Client: The target is a DUF995 domain-containing protein from Hyphomicrobiales. Where does my 84-residue minibinder sit on it?

Target sequence: MAWLKPSILLAATVGTLAAGTASAQTMTSPEIRATLEGNSISNEDEIQYFNPDGTTIYQKGSKSVSGRWRIDGYKLCSDVSTDVRLLDSGGKGKVWQCHAVMGDRKRIAFLIEGHAYSWTVSEGKKVR

Starting binder: SKYLVDYDEKRKVMFLLSQKTGRLQIFDTVTGTLLFSFDVSFFLPDKKKKDHDFSTKVRGDYFFIYDKKTGTLLQLLIDALLNQ

Modelled complex:
């Protein structure tokens, strides 16, 4: 069985060059921290604040859950869920989840198996 | 529906990317196990869910996806995708 060769190298690097022109990329540990520490992320019905002291507040609808967060390598870890499946457990049986982060200082997504969830980054504490 | 196939021989994984849906799947080539699945169209400016025109390349520690329709380059650190 003949394998497909990566013949697209020139096309992948032609006009955009990976350095400084990429539209989206996985974030490094310092980039994750610079983006999230002291800031909030939100989508249409969820918001989460990442306190510099390692605590976090997650809100969806009328629900508010406090927990913890940390950066582990190139992943953001939190014991309050960013995955809708963990909301079915009520979020009260806190389970650490760690996910790679993709995006930039304004918009991120967590790379969760089978899904990607988009969040807008806002400066400061935007939870109530 | 067309698929792009690419490999990282160092990590013994295969990348399968659907041009139709934008779904990326990563398989362990030794065991055949699906290691990761992700819809890359999320990062495209037009947010289309079908009929993409991607090109791919594995180089070093990165898997690159270039979307010819939008001119978007995605740079995916392979270890970030594989370590959960």
């Amino acid at each position: 069985m003949a394998w497909l060769k990566p013949s697209i190298l020139l096309a992948a690097t032609v006009g955009t060059l990976a350095a400084g022109t990429a539209s989206a990329q996985t974030m490094t540990s310092p980039e994750i921290r610079a983006t999230l520490e002291g800031n909030s992320i939100s989508n249409e019905d969820e918001i989460q604040y990442f306190n510099p002291d390692g605590t976090t507040i997650y809100q969806k609808g009328s629900k508010s859950v406090s927990g913890r967060w940390r950066i582990d390598g190139y992943k953001l870890c939190s014991d309050v869920s960013t995955d809708v499946r963990l909301l079915d457990s009520g979020g009260k049986g806190k389970v650490w989840q760690c996910h790679a982060v993709m995006g930039d200082r304004k918009r991120i997504a967590f790379l969760i198996e089978g899904h990607a969830y988009s969040w807008t980054v806002s400066e400061g504490k935007k939870v109530r | 529906s067309k698929y792009l196939v690419d490999y990282d021989e160092k990590r013994k994984v295969m990348f399968l990317l659907s041009q139709k849906t934008g779904r990326l799947q990563i398989f362990d080539t030794v065991t055949g196990t699906l290691l990761f699945s992700f819809d890359v169209s999320f990062f495209l400016p037009d947010k289309k869910k079908k009929d993409h025109d991607f090109s791919t390349k594995v180089r070093g520690d990165y898997f690159f996806i270039y979307d010819k329709k939008t001119g978007t380059l995605l740079q995916l650190l392979i270890d970030a995708l594989l370590n959960q």

Consultant: Mainly along strands that offer backbone hydrogen bonds and a patch of alanine, methionine and leucine. Every structure and outcome here is a computed prediction, with no experimental check.

Client: The starting binder is our first parent, the best design so far. Its Ser37 makes a backbone hydrogen bond with target Gly114. Would Ser37→Thr help or hurt the interaction?

Consultant: Neither, really, by prediction. Threonine keeps that bond, presumably because it needs only main-chain atoms. The parent stays unless a variant beats it.

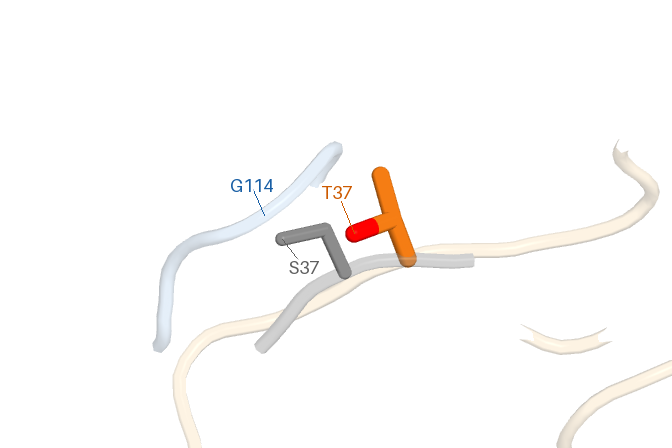
Ser37→Thr beside target Gly114, with the old side chain gray, the new one orange and the target blue. Here and below, any dashes link polar atoms that lie close in one sampled model; the description keeps to bonds found in a majority of the models.

Client: Binder Phe36 rests against target Leu111. What's the verdict on Phe36→Ile?

Consultant: Unfavourable, with weaker predicted binding. The variant has no reliable placement. Isoleucine is also hydrophobic, so the ring's reach or flat shape may be what matters.

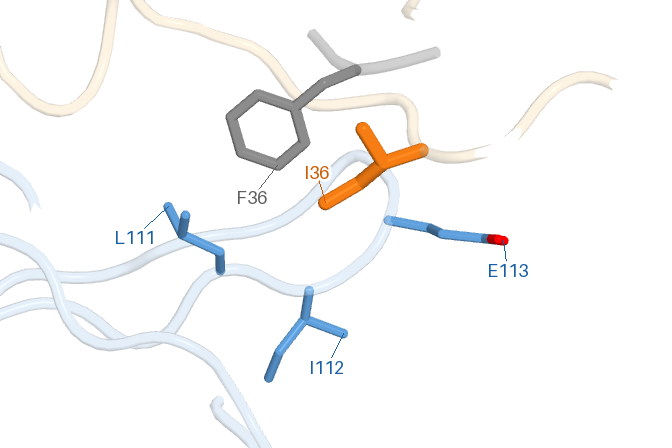
Phe36→Ile near target Leu111, Ile112 and Glu113.

Client: Binder Phe43 touches target Ala24, Met102, Ala109 and Leu111. Binder Gln75 hydrogen-bonds to target Ala18 and Gln25 and pairs backbones with Ala24 and Thr26, while binder Ala80 meets target Thr26 and Tyr74. What happens to binding with Phe43→Ser, Gln75→Tyr and Ala80→Val together?

Consultant: It is predicted to go down. The new contacts are uncertain, and no single mutation can take the blame.

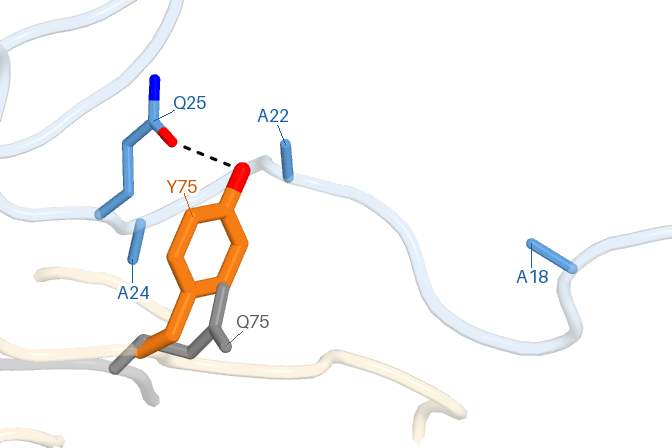
Gln75→Tyr near target Ala18, Ala22, Ala24 and Gln25.

Client: Binder Leu77 leans on target Tyr74, and its backbone bonds to target Thr26. In which direction does Leu77→Ser push binding?

Consultant: Nowhere; it's predicted to stay put. The binder shifts, and serine keeps the bond while lying against Thr26 instead. That suggests leucine's bulk is dispensable.

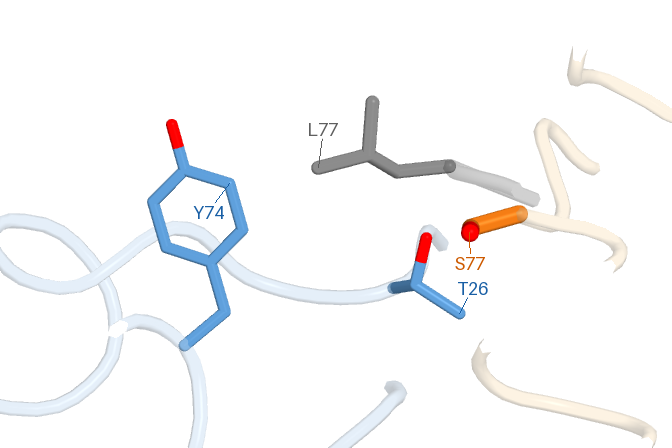
Leu77→Ser with target Thr26 and Tyr74.

Client: Binder Arg23 grazes target Gly114, binder Tyr66 grazes target Ala11, and the binder's helical Ala80 meets target Thr26 and Tyr74. Would Arg23→Glu, Tyr66→Leu and Ala80→Met help or hurt?

Consultant: Neither, in the predictions. Glu23 and Leu66 make no lasting contact, while Met80 adds target Ala100. The binder moves, and contacts gained and lost elsewhere may cancel out.

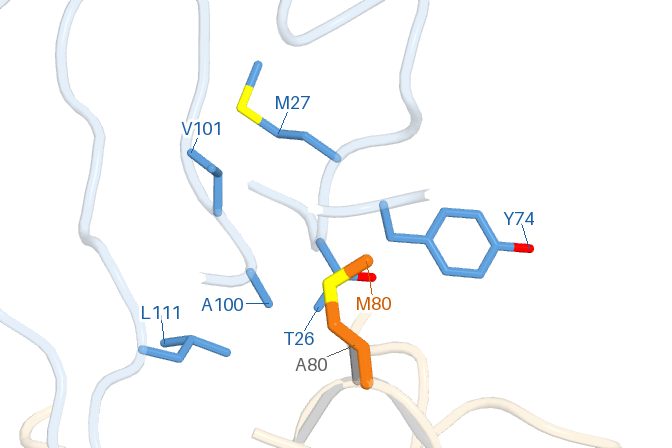
Ala80→Met near target Thr26, Tyr74 and Ala100, with the old binder laid onto the new pose.

Client: Phe42, in a binder loop, covers target Ala109, Ala116 and Ser118, while binder Gln75 and Leu77 hydrogen-bond along the target strand from Ala24 to Thr26. What's the verdict on Phe42→His, Gln75→Asp and Leu77→Glu?

Consultant: Unfavourable: computed binding is weaker, and the binder's position becomes unclear. Two nearby acids may be costly to shield from water, and histidine is more polar than phenylalanine, but these effects can't be separated.

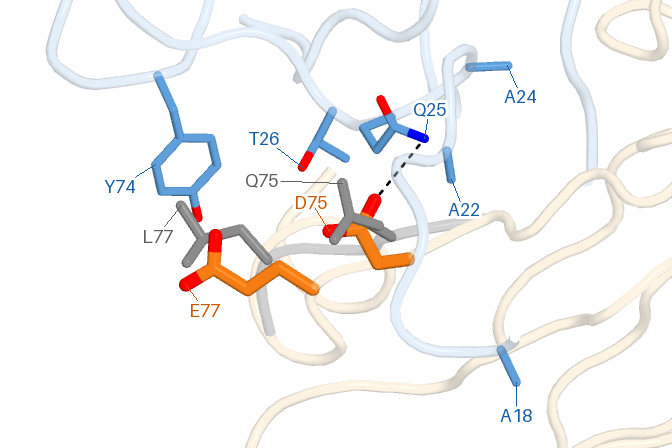
Gln75→Asp and Leu77→Glu near target Ala24, Gln25, Thr26 and Tyr74.

Client: What happens to binding with binder Arg23→Lys alone, at that glancing contact with target Gly114?

Consultant: It is expected to stay put, though the pose moves. Lysine keeps the charge but finds no regular partner, so this position seems peripheral.

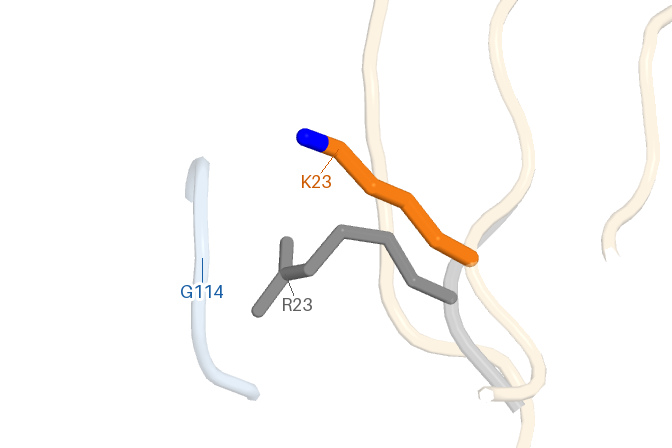
Arg23→Lys near target Gly114.

Client: On one binder strand, Gln75 bonds to target Ala18, Ala24, Gln25 and Thr26, Leu76 touches target Met102, and Leu77 meets target Thr26 and Tyr74. In which direction do Gln75→Met, Leu76→Phe and Leu77→Lys push binding?

Consultant: Downward, by prediction, with no trustworthy arrangement of the complex. Methionine lacks glutamine's hydrogen-bonding amide, which could matter, but so could the larger ring or the added charge.

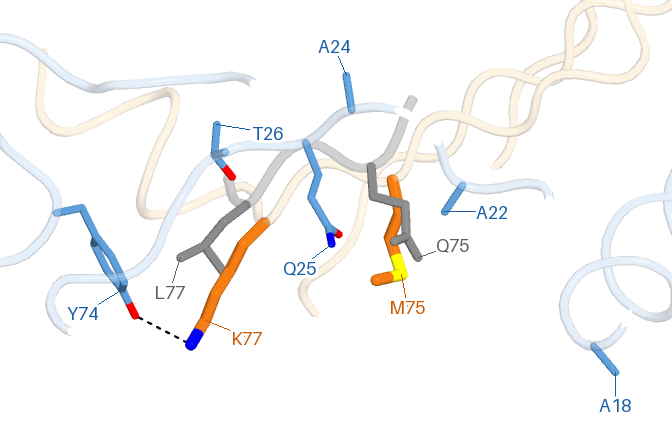
Gln75→Met and Leu77→Lys near target Ala24, Gln25, Thr26 and Tyr74.

Client: Binder Phe42 lies over target Ala109, Ala116 and Ser118. Would Phe42→Trp help or hurt?

Consultant: Neither, as modelled. In a shifted pose, tryptophan touches target Ala116, Tyr117 and Ser118, and its backbone bonds to target Arg107. The bigger ring seems to trade contacts without a net gain.

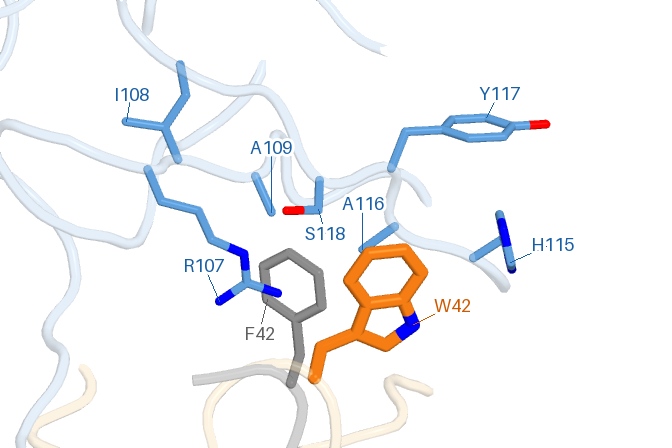
Phe42→Trp among target Arg107, Ala109, Ala116, Tyr117 and Ser118.

Client: Ser55, on a binder strand, sits against target Ile8. What's the verdict on Ser55→Val?

Consultant: Neutral. Predicted binding is about the same. Valine might seem a natural partner for isoleucine, but the binder moves and the contact lapses, so it probably contributes little.

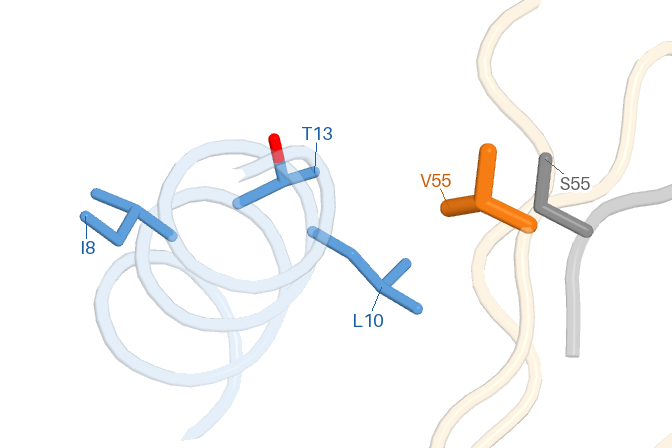
Ser55→Val near target Ile8, Leu10 and Thr13.

Client: Binder loop residue Leu34 has no consistent target contact. Binder Gln75 meets target Ala18, Ala22 and Ala24 through Thr26, and binder Ala80 touches target Thr26 and Tyr74. What happens to binding with Leu34→Lys, Gln75→Arg and Ala80→Val?

Consultant: It is predicted to go up, and this variant becomes the parent. The pose shifts. Arg75 gives up Ala18 and Ala22 but keeps the backbone pairing, and both bonds to and lies along target Gln25. A long side chain with a polar tip plausibly suits that job. Val80 keeps alanine's partners, and Lys34 still has none. No mutation is isolated, so the credit belongs to the set.

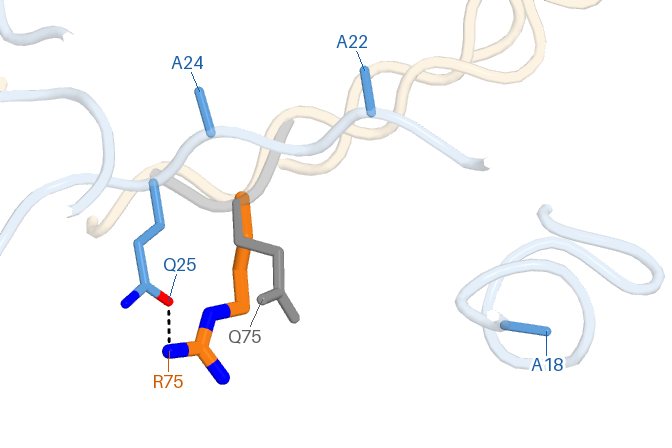
Gln75→Arg near target Ala18, Ala22, Ala24 and Gln25.

Client: In this parent, binder loop residue Phe43 nestles against target Ala24, Met102 and Ala109. In which direction does Phe43→Gly push binding?

Consultant: Nowhere; computed binding stays put. Glycine only brushes target Ala24, Met102 and Arg107. The binder resettles, however, with its Phe36 reaching target Ile112 and Glu113 and its Ser37 backbone bonding to Glu113, which may make up for the missing ring.

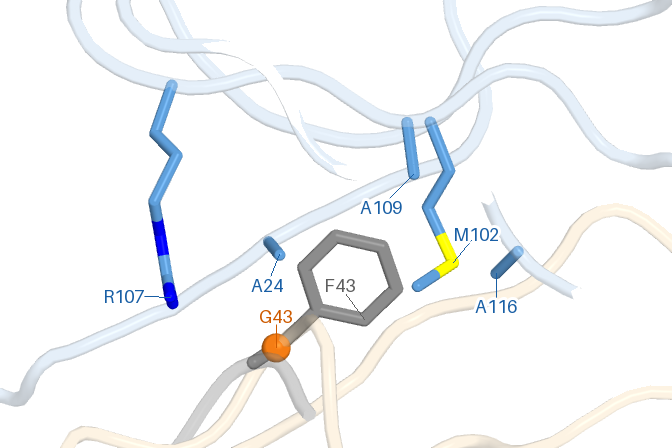
Phe43→Gly near target Ala24, Met102, Arg107 and Ala109.

Client: Binder Gly71, on the strand that carries Arg75, makes no lasting contact with the target. Would Gly71→Ile help or hurt?

Consultant: Hurt, and by a lot, in the predictions. The binder no longer has a dependable placement. The contacts don't explain it; perhaps the fold needs glycine's backbone freedom, or there is no room for a branched side chain.

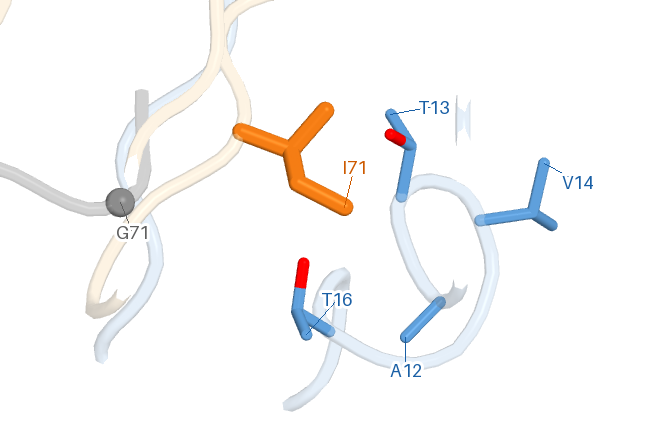
Gly71→Ile near target Ala12, Thr13, Val14 and Thr16, with the variant laid onto the parent's pose.

Client: Asp6, on the binder's first strand, also lacks a regular target partner. What's the verdict on Asp6→Glu?

Consultant: Neutral, with predicted binding unchanged. Glutamate keeps the charge and stays clear of the target. The pose shifts and the backbones of binder Phe42 and Leu44 bond to target Arg107, with no evident benefit.

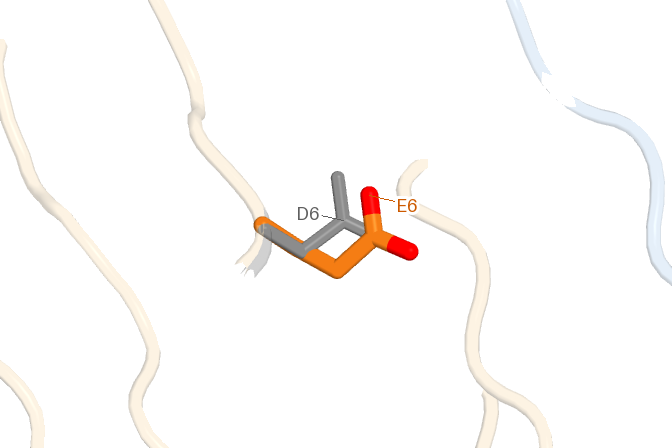
Asp6→Glu, with the old binder laid onto the new pose and no target residue close enough to draw.

Client: Binder Leu74, next to Arg75, only skims target Ala24. What happens to binding in the Leu74→Phe variant?

Consultant: It is predicted to go up sharply, making this the new parent. The ring presses against Ala24. In the binder's loop, Phe43 gains target Arg107 and Ile108, and the Leu44 backbone bonds to Arg107. The broad ring probably fills space beside the small alanine, and may help seat that loop.

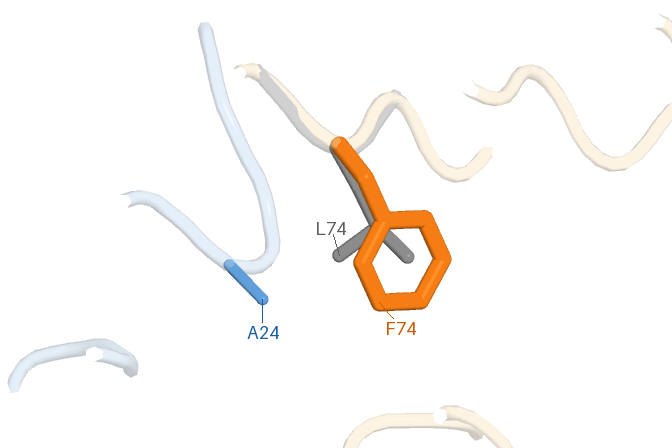
Leu74→Phe beside target Ala24, with the old binder laid onto the new pose.

Client: Binder Leu77 still leans on target Tyr74 and bonds through its backbone to target Thr26. In which direction does Leu77→Gly push binding?

Consultant: Upward, by prediction, so the mutation is kept. Glycine retains the Thr26 bond and loses the Tyr74 contact. That alone doesn't explain a gain, though less bulk or more flexibility might let the strand settle better.

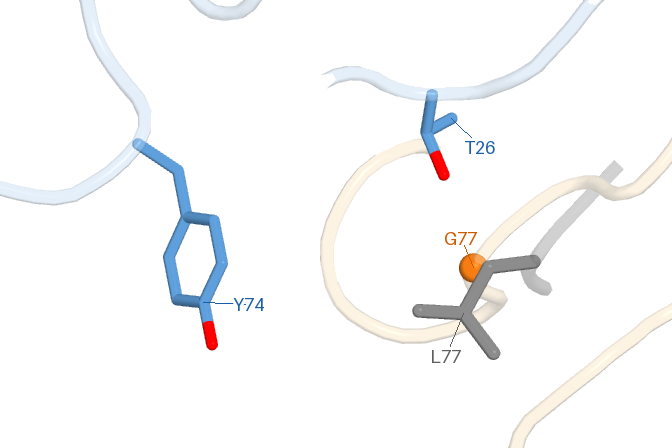
Leu77→Gly with target Thr26 and Tyr74.

Client: Which design comes out best overall?

Consultant: That last variant, carrying Leu34→Lys, Leu74→Phe, Gln75→Arg, Leu77→Gly and Ala80→Val. It is predicted to bind far better than the starting binder, and its interface is modelled with confidence.

Final binder: SKYLVDYDEKRKVMFLLSQKTGRLQIFDTVTGTKLFSFDVSFFLPDKKKKDHDFSTKVRGDYFFIYDKKTGTLFRLGIDVLLNQ

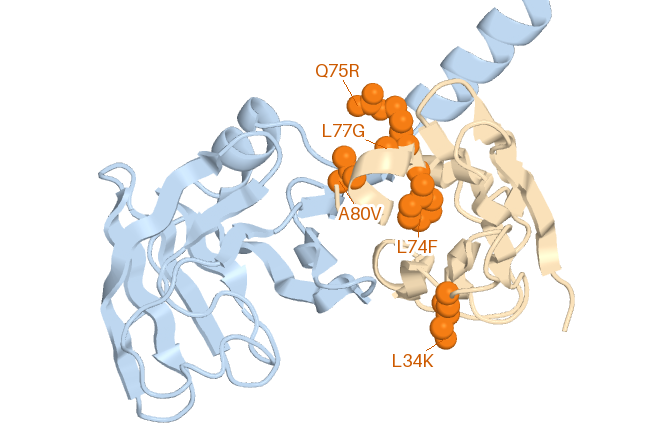
The final complex, with the target pale blue, the binder pale orange and side chains that differ from the start as orange spheres.

Client: So what does this target want from a binder?

Consultant: The predictions favour a binder strand, positions 73 to 77, that hydrogen-bonds through its backbone to target Ala24 and Thr26. Along it they favour phenylalanine at 74, against target Ala24, and glycine at 77. Arginine at 75, along target Gln25, and valine at 80, against target Thr26, fit too, though their support comes only as a set with Lys34.

The other anchor is aromatic. Binder Phe36, Phe38, Phe42 and Phe43 cover the target surface around Met102, Arg107, Ala109, Leu111 and Ala116, with backbone bonds from binder 37 to target Gly114 and from binder 43 and 44 to target Arg107. The ring at 36 looks worth keeping, whereas 42 tolerates tryptophan and 43 tolerates glycine, at least in earlier parents.

The predictions argue against isoleucine at binder 36 and especially at 71. Combinations placing tyrosine, aspartate or methionine at 75 also fare worse, although their other mutations may be responsible. The substitutions at binder 6, 23, 37 and 55 offer no predicted gain.